# Redesigning a nanobody against a bacterial DUF433 protein

The target was a bacterial DUF433 domain-containing protein: MSRLDRITSDPQICHGQPVVRGLRMPVQNILEMMASGMSREEILDDYPDLESDDLLAALEFGALAAGGHTVVTVNAA

The starting binder was a 125-residue nanobody: QVQLVESGGGLVQAGGSLRLSCAASGSTSGIIFMGWYRQAPGKQRELVAAILPGGETLYADSVKGRFTISRGNAKNTVYLQMNSLSVEDTAVYYCAALVNLSGGGISFSNLQAYWGQGTQVTVSS

Backbone model:
């Protein structure tokens, strides 16, 4: 199973933004926490519903979906 | 603009080791992570290892304990030390950098990914 299967979108969750595993946690919020310098441990402590693989999925999706290199399709949950 | 140049790939026997390197140049101040991806024939490109601005490292389960990502002294070079290689590690390995183009908050409209050219790693049994 691809790690990207963790990334879903549903119009009723966070206005259809990509989220992890259907949680109310947009991928871009995860990326912002990491960009601000939070460690994996700090993020998971603050958001115990998240898993380490969710952080990996957010990074994988962010690089694949950003810019003009690769188009990634998110399936509706 | 960020340019990424990879090196270090090649042919190696199973059980052997390789060290990949990736040098980033250009407008590197906005990089929010660097990492290594790989793409085996017939498969999607997948994240293998990442290093975050604070130095935290993340690994795919398939490589944990065998691969180590690290940052060079200049901070613009990352390495992937690959030990205990097996035929399942055969792939093109790509260096990637995710850059926030704005000075503010993260959104997908402000993110840009940059990719290296790819370096072939072939593990023979």
């Amino acid at each position: 199973m691809s790690r990207l299967d963790r990334i879903t979108s549903d119009p009723q969750i966070c206005h259809g933004q990509p989220v992890v595993r259907g949680l109310r946690m947009p991928v871009q919020n995860i990326l912002e926490m990491m960009a601000s310098g939070m460690s994996r441990e700090e993020i998971l402590d603050d958001y115990p519903d998240l898993e380490s693989d969710d952080l990996l999925a957010a990074l994988e999706f962010g690089a694949l979906a950003a810019g003009g290199h690769t188009v990634v399709t998110v399936n509706a949950a | 603009q960020v340019q990424l140049v990879e090196s270090g790939g090649g042919l190696v026997q199973a059980g052997g080791s390789l060290r990949l390197s990736c040098a980033a140049s250009g407008s590197t101040s906005g990089i929010i992570f660097m990492g290594w991806y790989r793409q085996a024939p017939g498969k999607q490109r997948e994240l293998v290892a990442a290093i975050l601005p604070g130095g935290e490292t993340l690994y795919a389960d398939s490589v944990k304990g065998r691969f180590t990502i690290s940052r060079g002294n200049a901070k613009n070079t990352v390495y992937l030390q690959m030990n205990s290689l097996s035929v399942e590690d055969t792939a093109v390995y790509y260096c990637a950098a995710l850059v926030n183009l704005s000075g503010g908050g993260i959104s997908f409209s402000n993110l840009q990914a940059y990719w290296g050219q790819g370096t072939q790693v072939t593990v023979s049994s």

Residues are numbered sequentially along each chain, not by an antibody scheme. All structures and binding effects described here were computed, and none was measured.

The site was largely helical, with a nonpolar surface formed by target Leu31, Met34, Ala35 and much of the stretch from Leu56 to Leu64. The nanobody's framework residues Tyr37, Leu47 and Trp115 lay along that stretch, and Phe33 of CDR1 rested on target Leu59. CDR2 reached target Met34, Ser39 and Arg40, while CDR3 set Ile106 and Phe108 around target Leu31. A script chose the substitutions, and each trial was made on the best design so far, called the parent.

## Trial 1: Ile106Lys

With Ile106Lys, predicted binding weakened. In the parent, this CDR3 isoleucine lay against target Leu31 and Glu32, whereas the lysine only grazed target Gln28 and Glu32. A positive charge beside a glutamate might look attractive, but no salt bridge appeared, so the substitution probably gave up nonpolar packing for little return. The parent was kept.

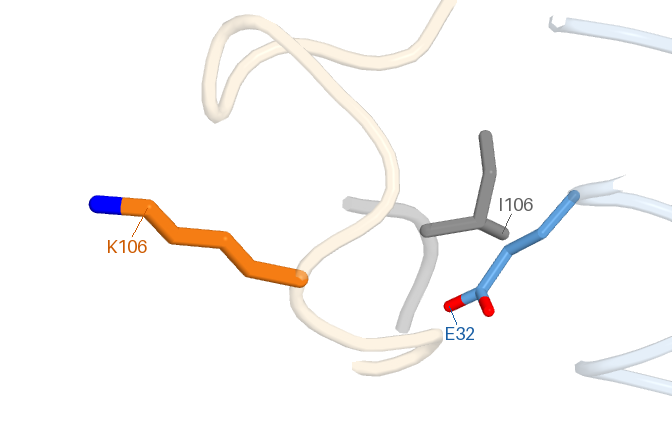
Ile106Lys beside target Glu32, with the old binder laid onto the new pose, the old side chain in gray, the new one in orange and the target in blue. Here and below, any dashes link polar atoms that lie close in one sampled model; the text follows the consensus of the predictions, so the two can differ.

## Trial 2: Glu56Ile, Leu58Ala and Ile106Ser

Modelling Glu56Ile, Leu58Ala and Ile106Ser together suggested far poorer binding. In the parent's CDR2, Glu56 formed a salt bridge with target Arg40, and Leu58 leaned on target Arg40 and Leu56; in CDR3, Ile106 covered target Leu31 and Glu32. The variant could not be placed reliably, so its contacts were unknown and no single substitution could be blamed. All three were dropped.

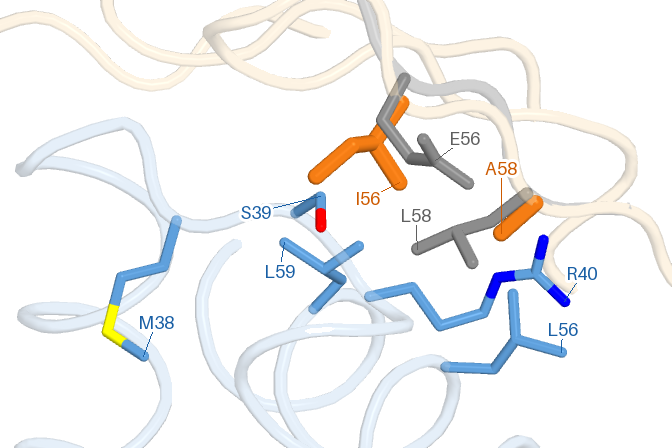
Glu56Ile and Leu58Ala near target Ser39, Arg40 and Leu56, with the variant laid onto the parent's pose.

## Trial 3: Ala113Trp

The Ala113Trp variant was predicted to roughly match the parent. The CDR3 alanine had touched target Ala63; the tryptophan spread over target Gly62, Ala63 and Ala66 and hydrogen-bonded to the Gly62 backbone. However, the pose shifted, separating binder Leu98 from target Gly62 and moving binder Ile106 from target Leu31 toward Ala35 and Ser36. Gains and losses apparently cancelled, and the alanine stayed.

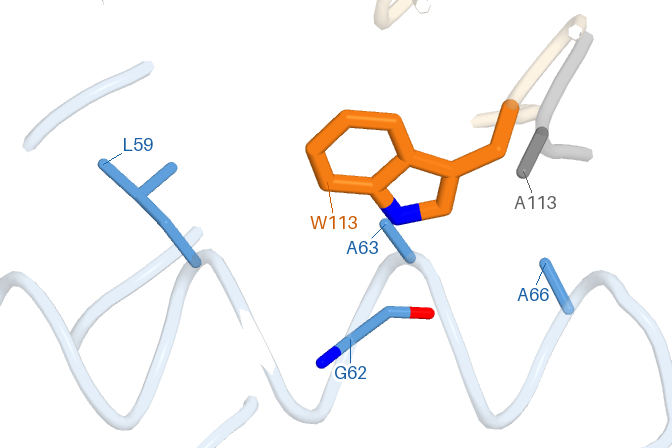
Ala113Trp with target Leu59, Gly62, Ala63 and Ala66.

## Trial 4: Glu56Val

The computed outcome of Glu56Val was a large loss of binding. The glutamate had lain against target Ser39 and paired with Arg40, and with valine there was no dependable pose to inspect. A branched, nonpolar side chain may be a poor fit for this polar edge of the site, where it can offer no hydrogen bond. The substitution was discarded.

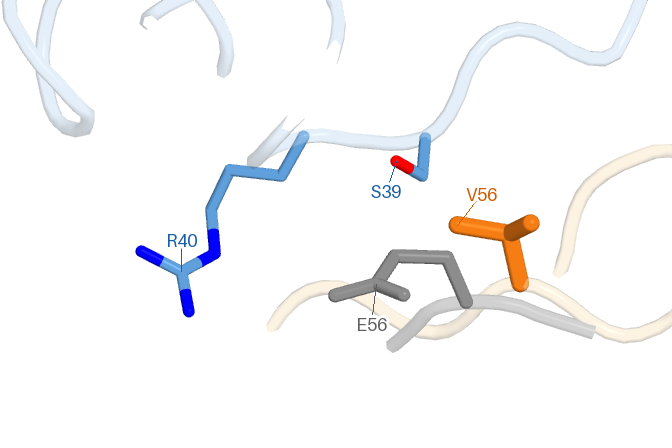
Glu56Val with target Ser39 and Arg40.

## Trial 5: Ile106Ala

With Ile106Ala in place, the target was predicted to be engaged less well than by the parent. Alanine still met target Glu32 but no longer reached Leu31. Since lysine had also lost that contact and fared worse, nonpolar packing against target Leu31 seemed to be what the isoleucine contributed. It was retained.

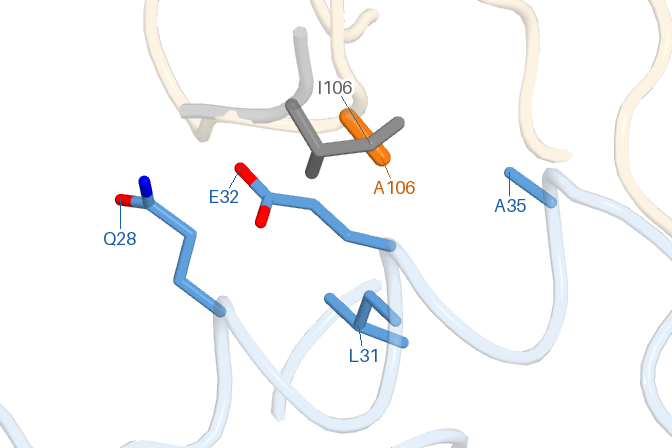
Ile106Ala with target Gln28, Leu31, Glu32 and Ala35.

## Trial 6: Phe108Gln

With Phe108Gln, predicted binding held about steady. The CDR3 ring had nestled among target Pro18, Val27, Leu31 and Phe61, while the glutamine merely brushed target Gln28 and Ala65. Elsewhere, binder Leu47 gained a backbone hydrogen bond to target Glu60, and binder Leu58 left target Arg40. The contacts did not really explain why so much packing was dispensable. The parent stood.

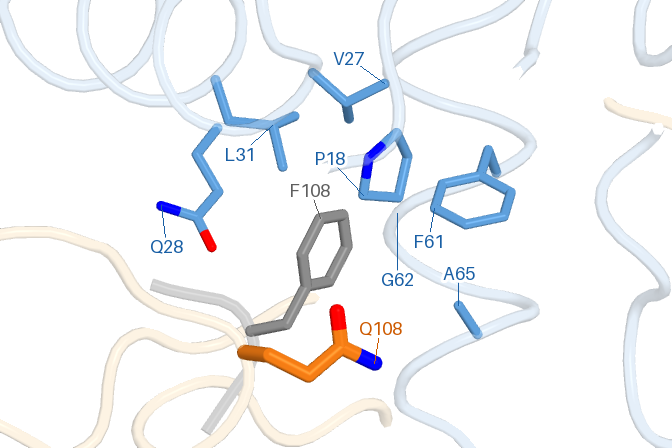
Phe108Gln among target Pro18, Val27, Gln28, Leu31, Phe61 and Ala65.

## Trial 7: Phe108Ile

Modelling Phe108Ile suggested essentially unchanged binding. Of the ring's partners, isoleucine kept only target Phe61, and it added a backbone hydrogen bond to target Gln28. Taken with the glutamine result, this implied that the parent did not depend on an aromatic ring here, however well seated it looked. The substitution was not adopted.

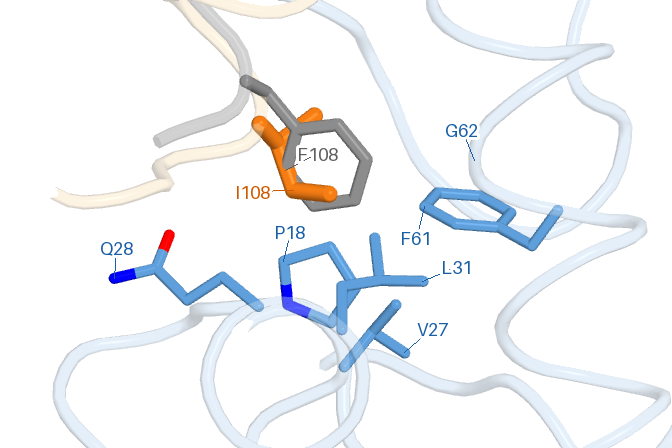
Phe108Ile among target Pro18, Val27, Gln28, Leu31 and Phe61.

## Trial 8: Ile32Leu

The Ile32Leu variant was expected to bind about as well as the parent. Either isomer at this CDR1 position rested on target Ala35. The neighbouring binder Phe33 picked up contacts with target Leu31, Met34 and Ala35, but these brought no evident benefit, and the isoleucine remained.

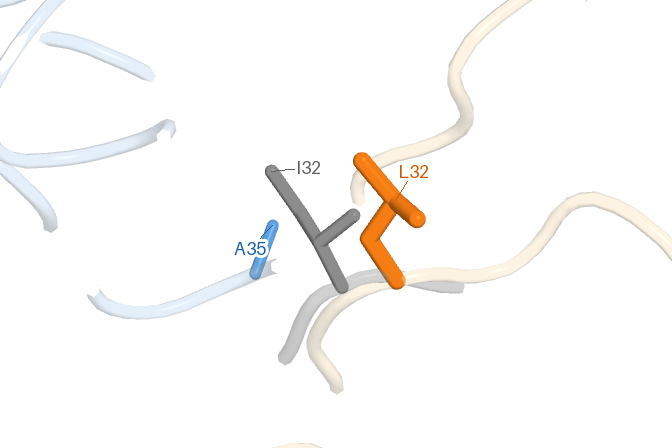
Ile32Leu beside target Ala35.

## Trial 9: Phe33Tyr

The computed outcome of Phe33Tyr was a large gain in binding. The CDR1 ring still lay on target Leu59, but now also hydrogen-bonded to that residue's backbone, presumably through the added hydroxyl. Binder Tyr37 gave up its own bond to the same backbone, while binder Leu47 gained a backbone hydrogen bond to target Glu60 and binder Leu58 reached target Leu55.

Packing and hydrogen bonding from a single side chain may have anchored the helix better, although the surrounding adjustments could also have contributed. One of them brought binder Glu56 near the like charge of target Glu41. This variant became the parent.

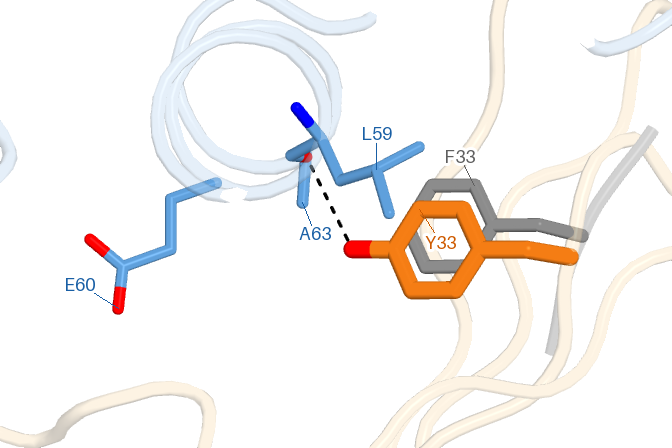
Phe33Tyr with target Leu59, Glu60 and Ala63.

## Trial 10: Tyr59Phe

With Tyr59Phe in place, the modelled nanobody engaged the target about as well as the parent did. This CDR2 residue made only glancing contact with target Leu56, with or without its hydroxyl, so that group probably had little role at the interface. The tyrosine was kept.

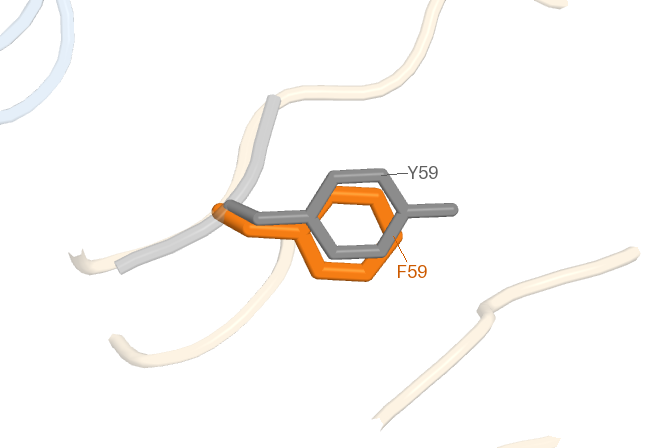
Tyr59Phe on the binder, with no target residue close enough to be drawn.

## Trial 11: Ile106Phe, Ser109Tyr and Leu111Trp

With Ile106Phe, Ser109Tyr and Leu111Trp, predicted binding weakened sharply. In CDR3, Phe106 kept a backbone hydrogen bond to target Gln28 but lost the isoleucine's hold on target Leu31 and Glu32, and Tyr109 found no stable partner. Binder Leu111 had rested on target Ala66 and bonded backbone to backbone with Gly67; the tryptophan lay on target Leu31 instead.

Three larger aromatics may have been more than the loop could accommodate in its old arrangement, though their effects could not be separated. None was carried forward.

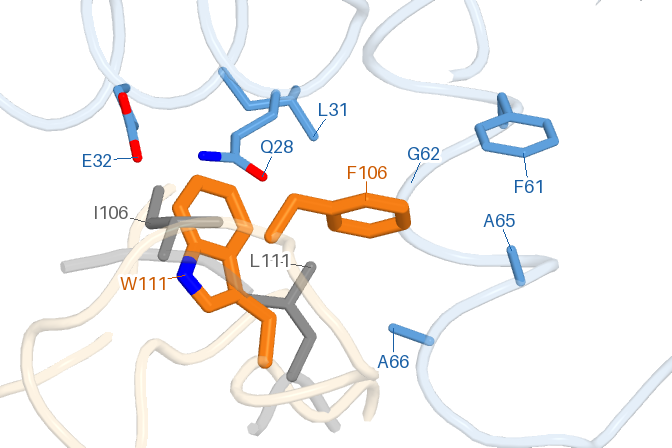
Ile106Phe and Leu111Trp with target Gln28, Leu31, Glu32 and Ala66.

## Trial 12: Ile32Leu, Leu98His and Phe108Ile

Modelling Ile32Leu, Leu98His and Phe108Ile together suggested much poorer binding. Binder Leu32 scarcely reached target Ala35, and Ile108 lacked the backbone bonds to target Gly67 and Gly68 that phenylalanine made in this parent. In CDR3, His98 kept the leucine's contact with target Gly62 and hydrogen-bonded to the target Leu59 backbone, while binder Tyr33 lost its bond there.

Competition between the histidine and the tyrosine was a plausible cause. However, the other two substitutions had been neutral only in an earlier parent, and Leu98His was not tested alone. The set was rejected.

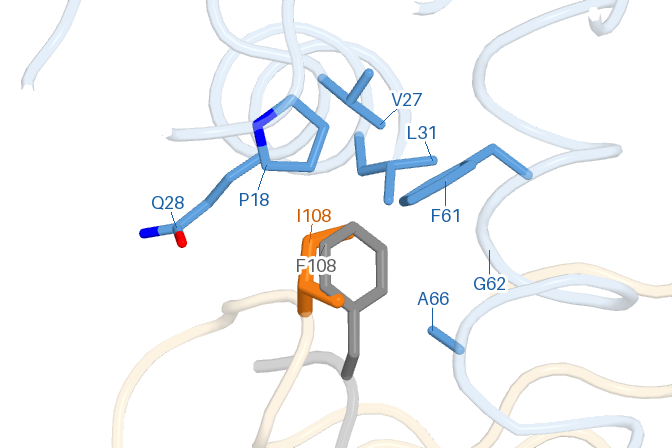
Phe108Ile with target Pro18, Val27, Gln28 and Phe61.

## Trial 13: Glu56Asn

The Glu56Asn variant was predicted to outperform the parent. In this parent, the glutamate touched target Ser39 and sat near target Glu41, without its original salt bridge to Arg40. Asparagine kept the Ser39 contact and hydrogen-bonded to the backbone of target Gly37, although binder Ile32 slipped off target Ala35.

Removing a repulsive charge while keeping a polar group probably explained the gain. Valine, also uncharged, had fared badly in the starting design, which suggested that neutrality alone was not enough. Asn56 joined Tyr33 in the new parent.

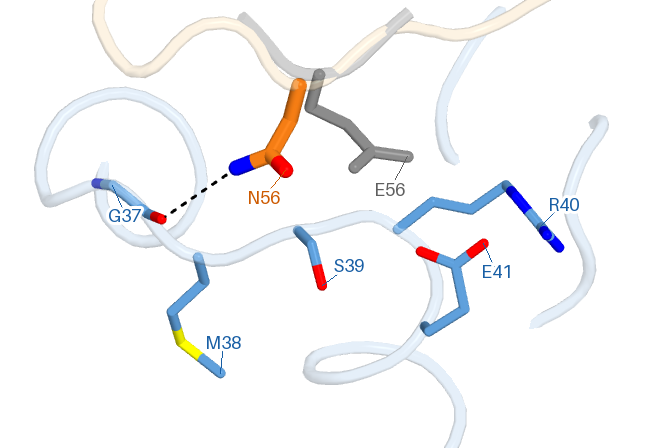
Glu56Asn with target Gly37, Met38, Ser39, Arg40 and Glu41.

## Trial 14: Gly105Ser

The computed outcome of Gly105Ser was no real change in binding. Glycine and serine alike only skimmed target Glu32. This CDR3 position apparently had room for a small side chain but offered it no useful partner, and the glycine stayed.

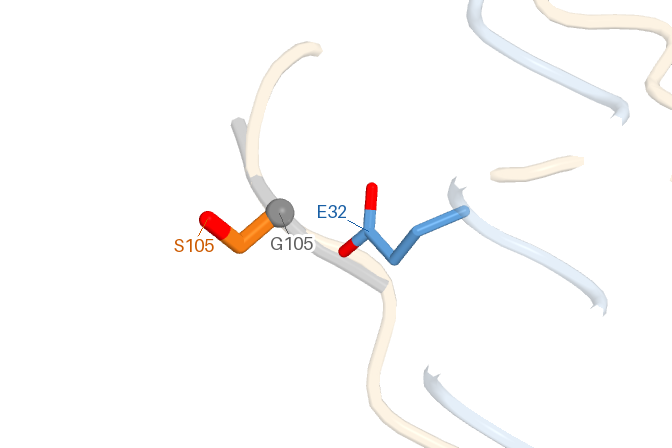
Gly105Ser near target Glu32.

## Trial 15: Gln112Arg

With Gln112Arg in place, predicted engagement of the target was on a par with the parent's. Both side chains at this CDR3 position made marginal contact with target Ala66, and the added charge formed no salt bridge. The parent was unchanged.

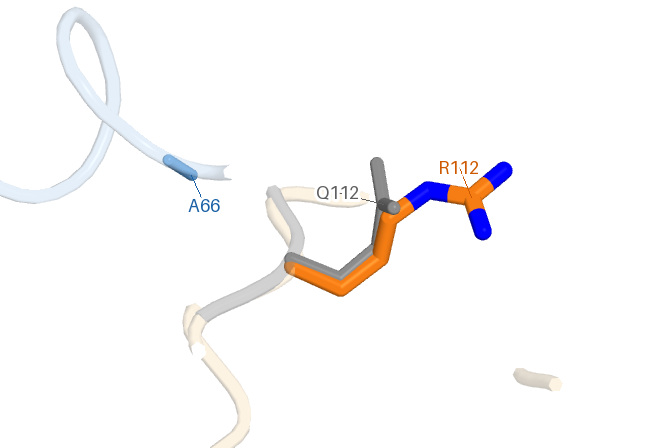
Gln112Arg near target Ala66.

## Trial 16: Ser109Thr

With Ser109Thr, modelled binding stayed much the same. Like the serine, this CDR3 threonine lay at the fringe of target Gly67 and Gly68, where its extra methyl group seemed to find nothing to bury itself against. Serine was retained.

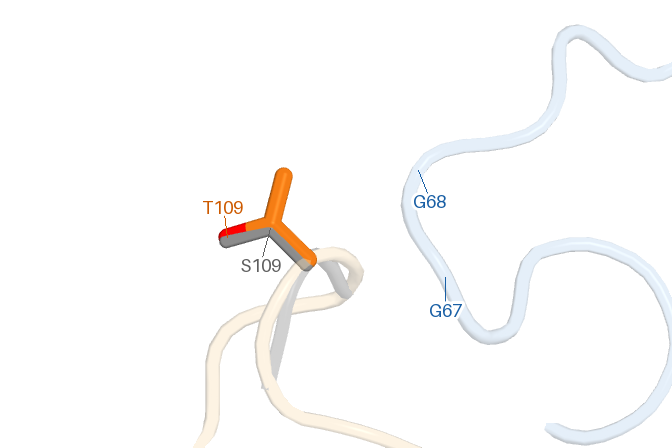
Ser109Thr near target Gly67 and Gly68.

## Trial 17: Gly30Asn, Leu52Phe and Phe108Leu

Modelling Gly30Asn, Leu52Phe and Phe108Leu together suggested better binding. Position 30 in CDR1 had no persistent target contact before or after. In CDR2, Phe52 kept the leucine's contact with target Met34 and extended to Leu59. Nearby, binder Leu58 gained target Leu56 and Leu59, and binder Asn56 added a hydrogen bond to the target Met38 backbone. Binder Leu108 sat among target Pro18, Val27, Gln28 and Phe61, although CDR3 lost backbone bonds to target Gly67 and Gly68.

Fuller nonpolar packing around CDR2 was a reasonable explanation, but no substitution could be credited individually. All three were carried forward.

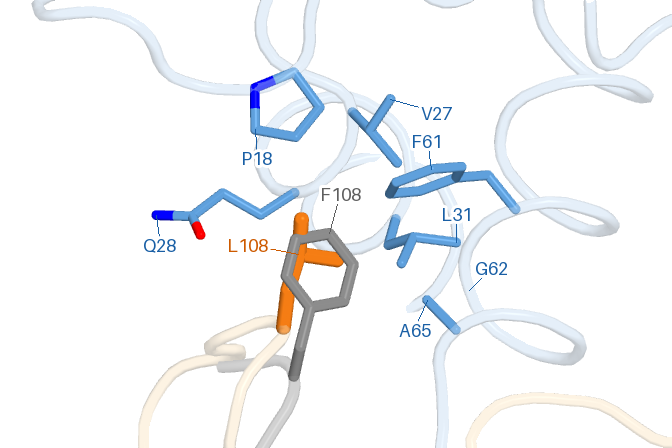
Phe108Leu with target Pro18, Val27, Gln28 and Phe61.

## Trial 18: Tyr33Arg

Against the Tyr33Arg variant, the parent was predicted to be by far the better binder. Tyrosine had both covered target Leu59 and bonded to its backbone; the arginine variant yielded no trustworthy pose. Arginine can donate hydrogen bonds, but a flexible, charged chain was probably a poor replacement for a ring on this nonpolar surface. Tyr33 stayed.

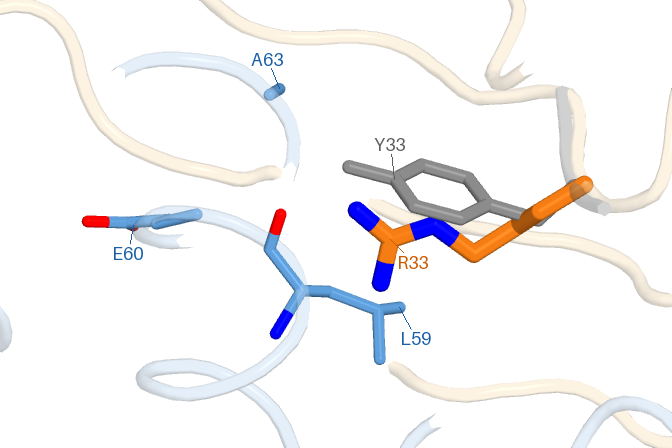
Tyr33Arg near target Leu59, Glu60 and Ala63, with the variant laid onto the parent's pose.

## The final design and what the target wants

The best design carried Gly30Asn, Phe33Tyr, Leu52Phe, Glu56Asn and Phe108Leu: QVQLVESGGGLVQAGGSLRLSCAASGSTSNIIYMGWYRQAPGKQRELVAAIFPGGNTLYADSVKGRFTISRGNAKNTVYLQMNSLSVEDTAVYYCAALVNLSGGGISLSNLQAYWGQGTQVTVSS

Its interface was modelled with confidence, and it was predicted to bind far better than the starting nanobody.

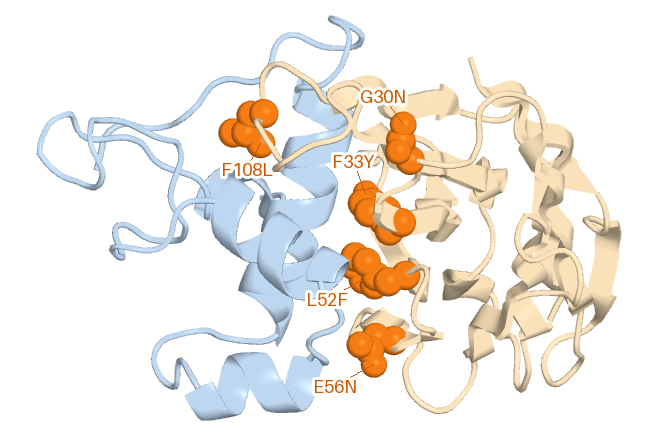
The whole final complex, with the target in pale blue, the binder in pale orange and the side chains that differ from the start as orange spheres.

The predictions favored an interface centred on target Leu59, with a tyrosine at binder position 33 to cover the side chain and hydrogen-bond to the backbone. Nonpolar binder residues Leu47, Phe52 and Leu58 surrounded it, while Tyr37, Leu98, Ala113 and Trp115 followed the same target helix. At binder position 56, a neutral, polar asparagine was preferred, facing the backbone of target Gly37 and Met38. Position 106 did best with isoleucine against target Leu31. Position 108 was more permissive, and modest changes at peripheral binder positions 59, 105, 109 and 112 made little difference.

The predictions argued against arginine at binder position 33, valine at 56, and lysine or alanine at 106. More tentatively, because the evidence came from combined substitutions, they disfavored crowding CDR3 with aromatics or introducing a rival to binder Tyr33 for the backbone of target Leu59.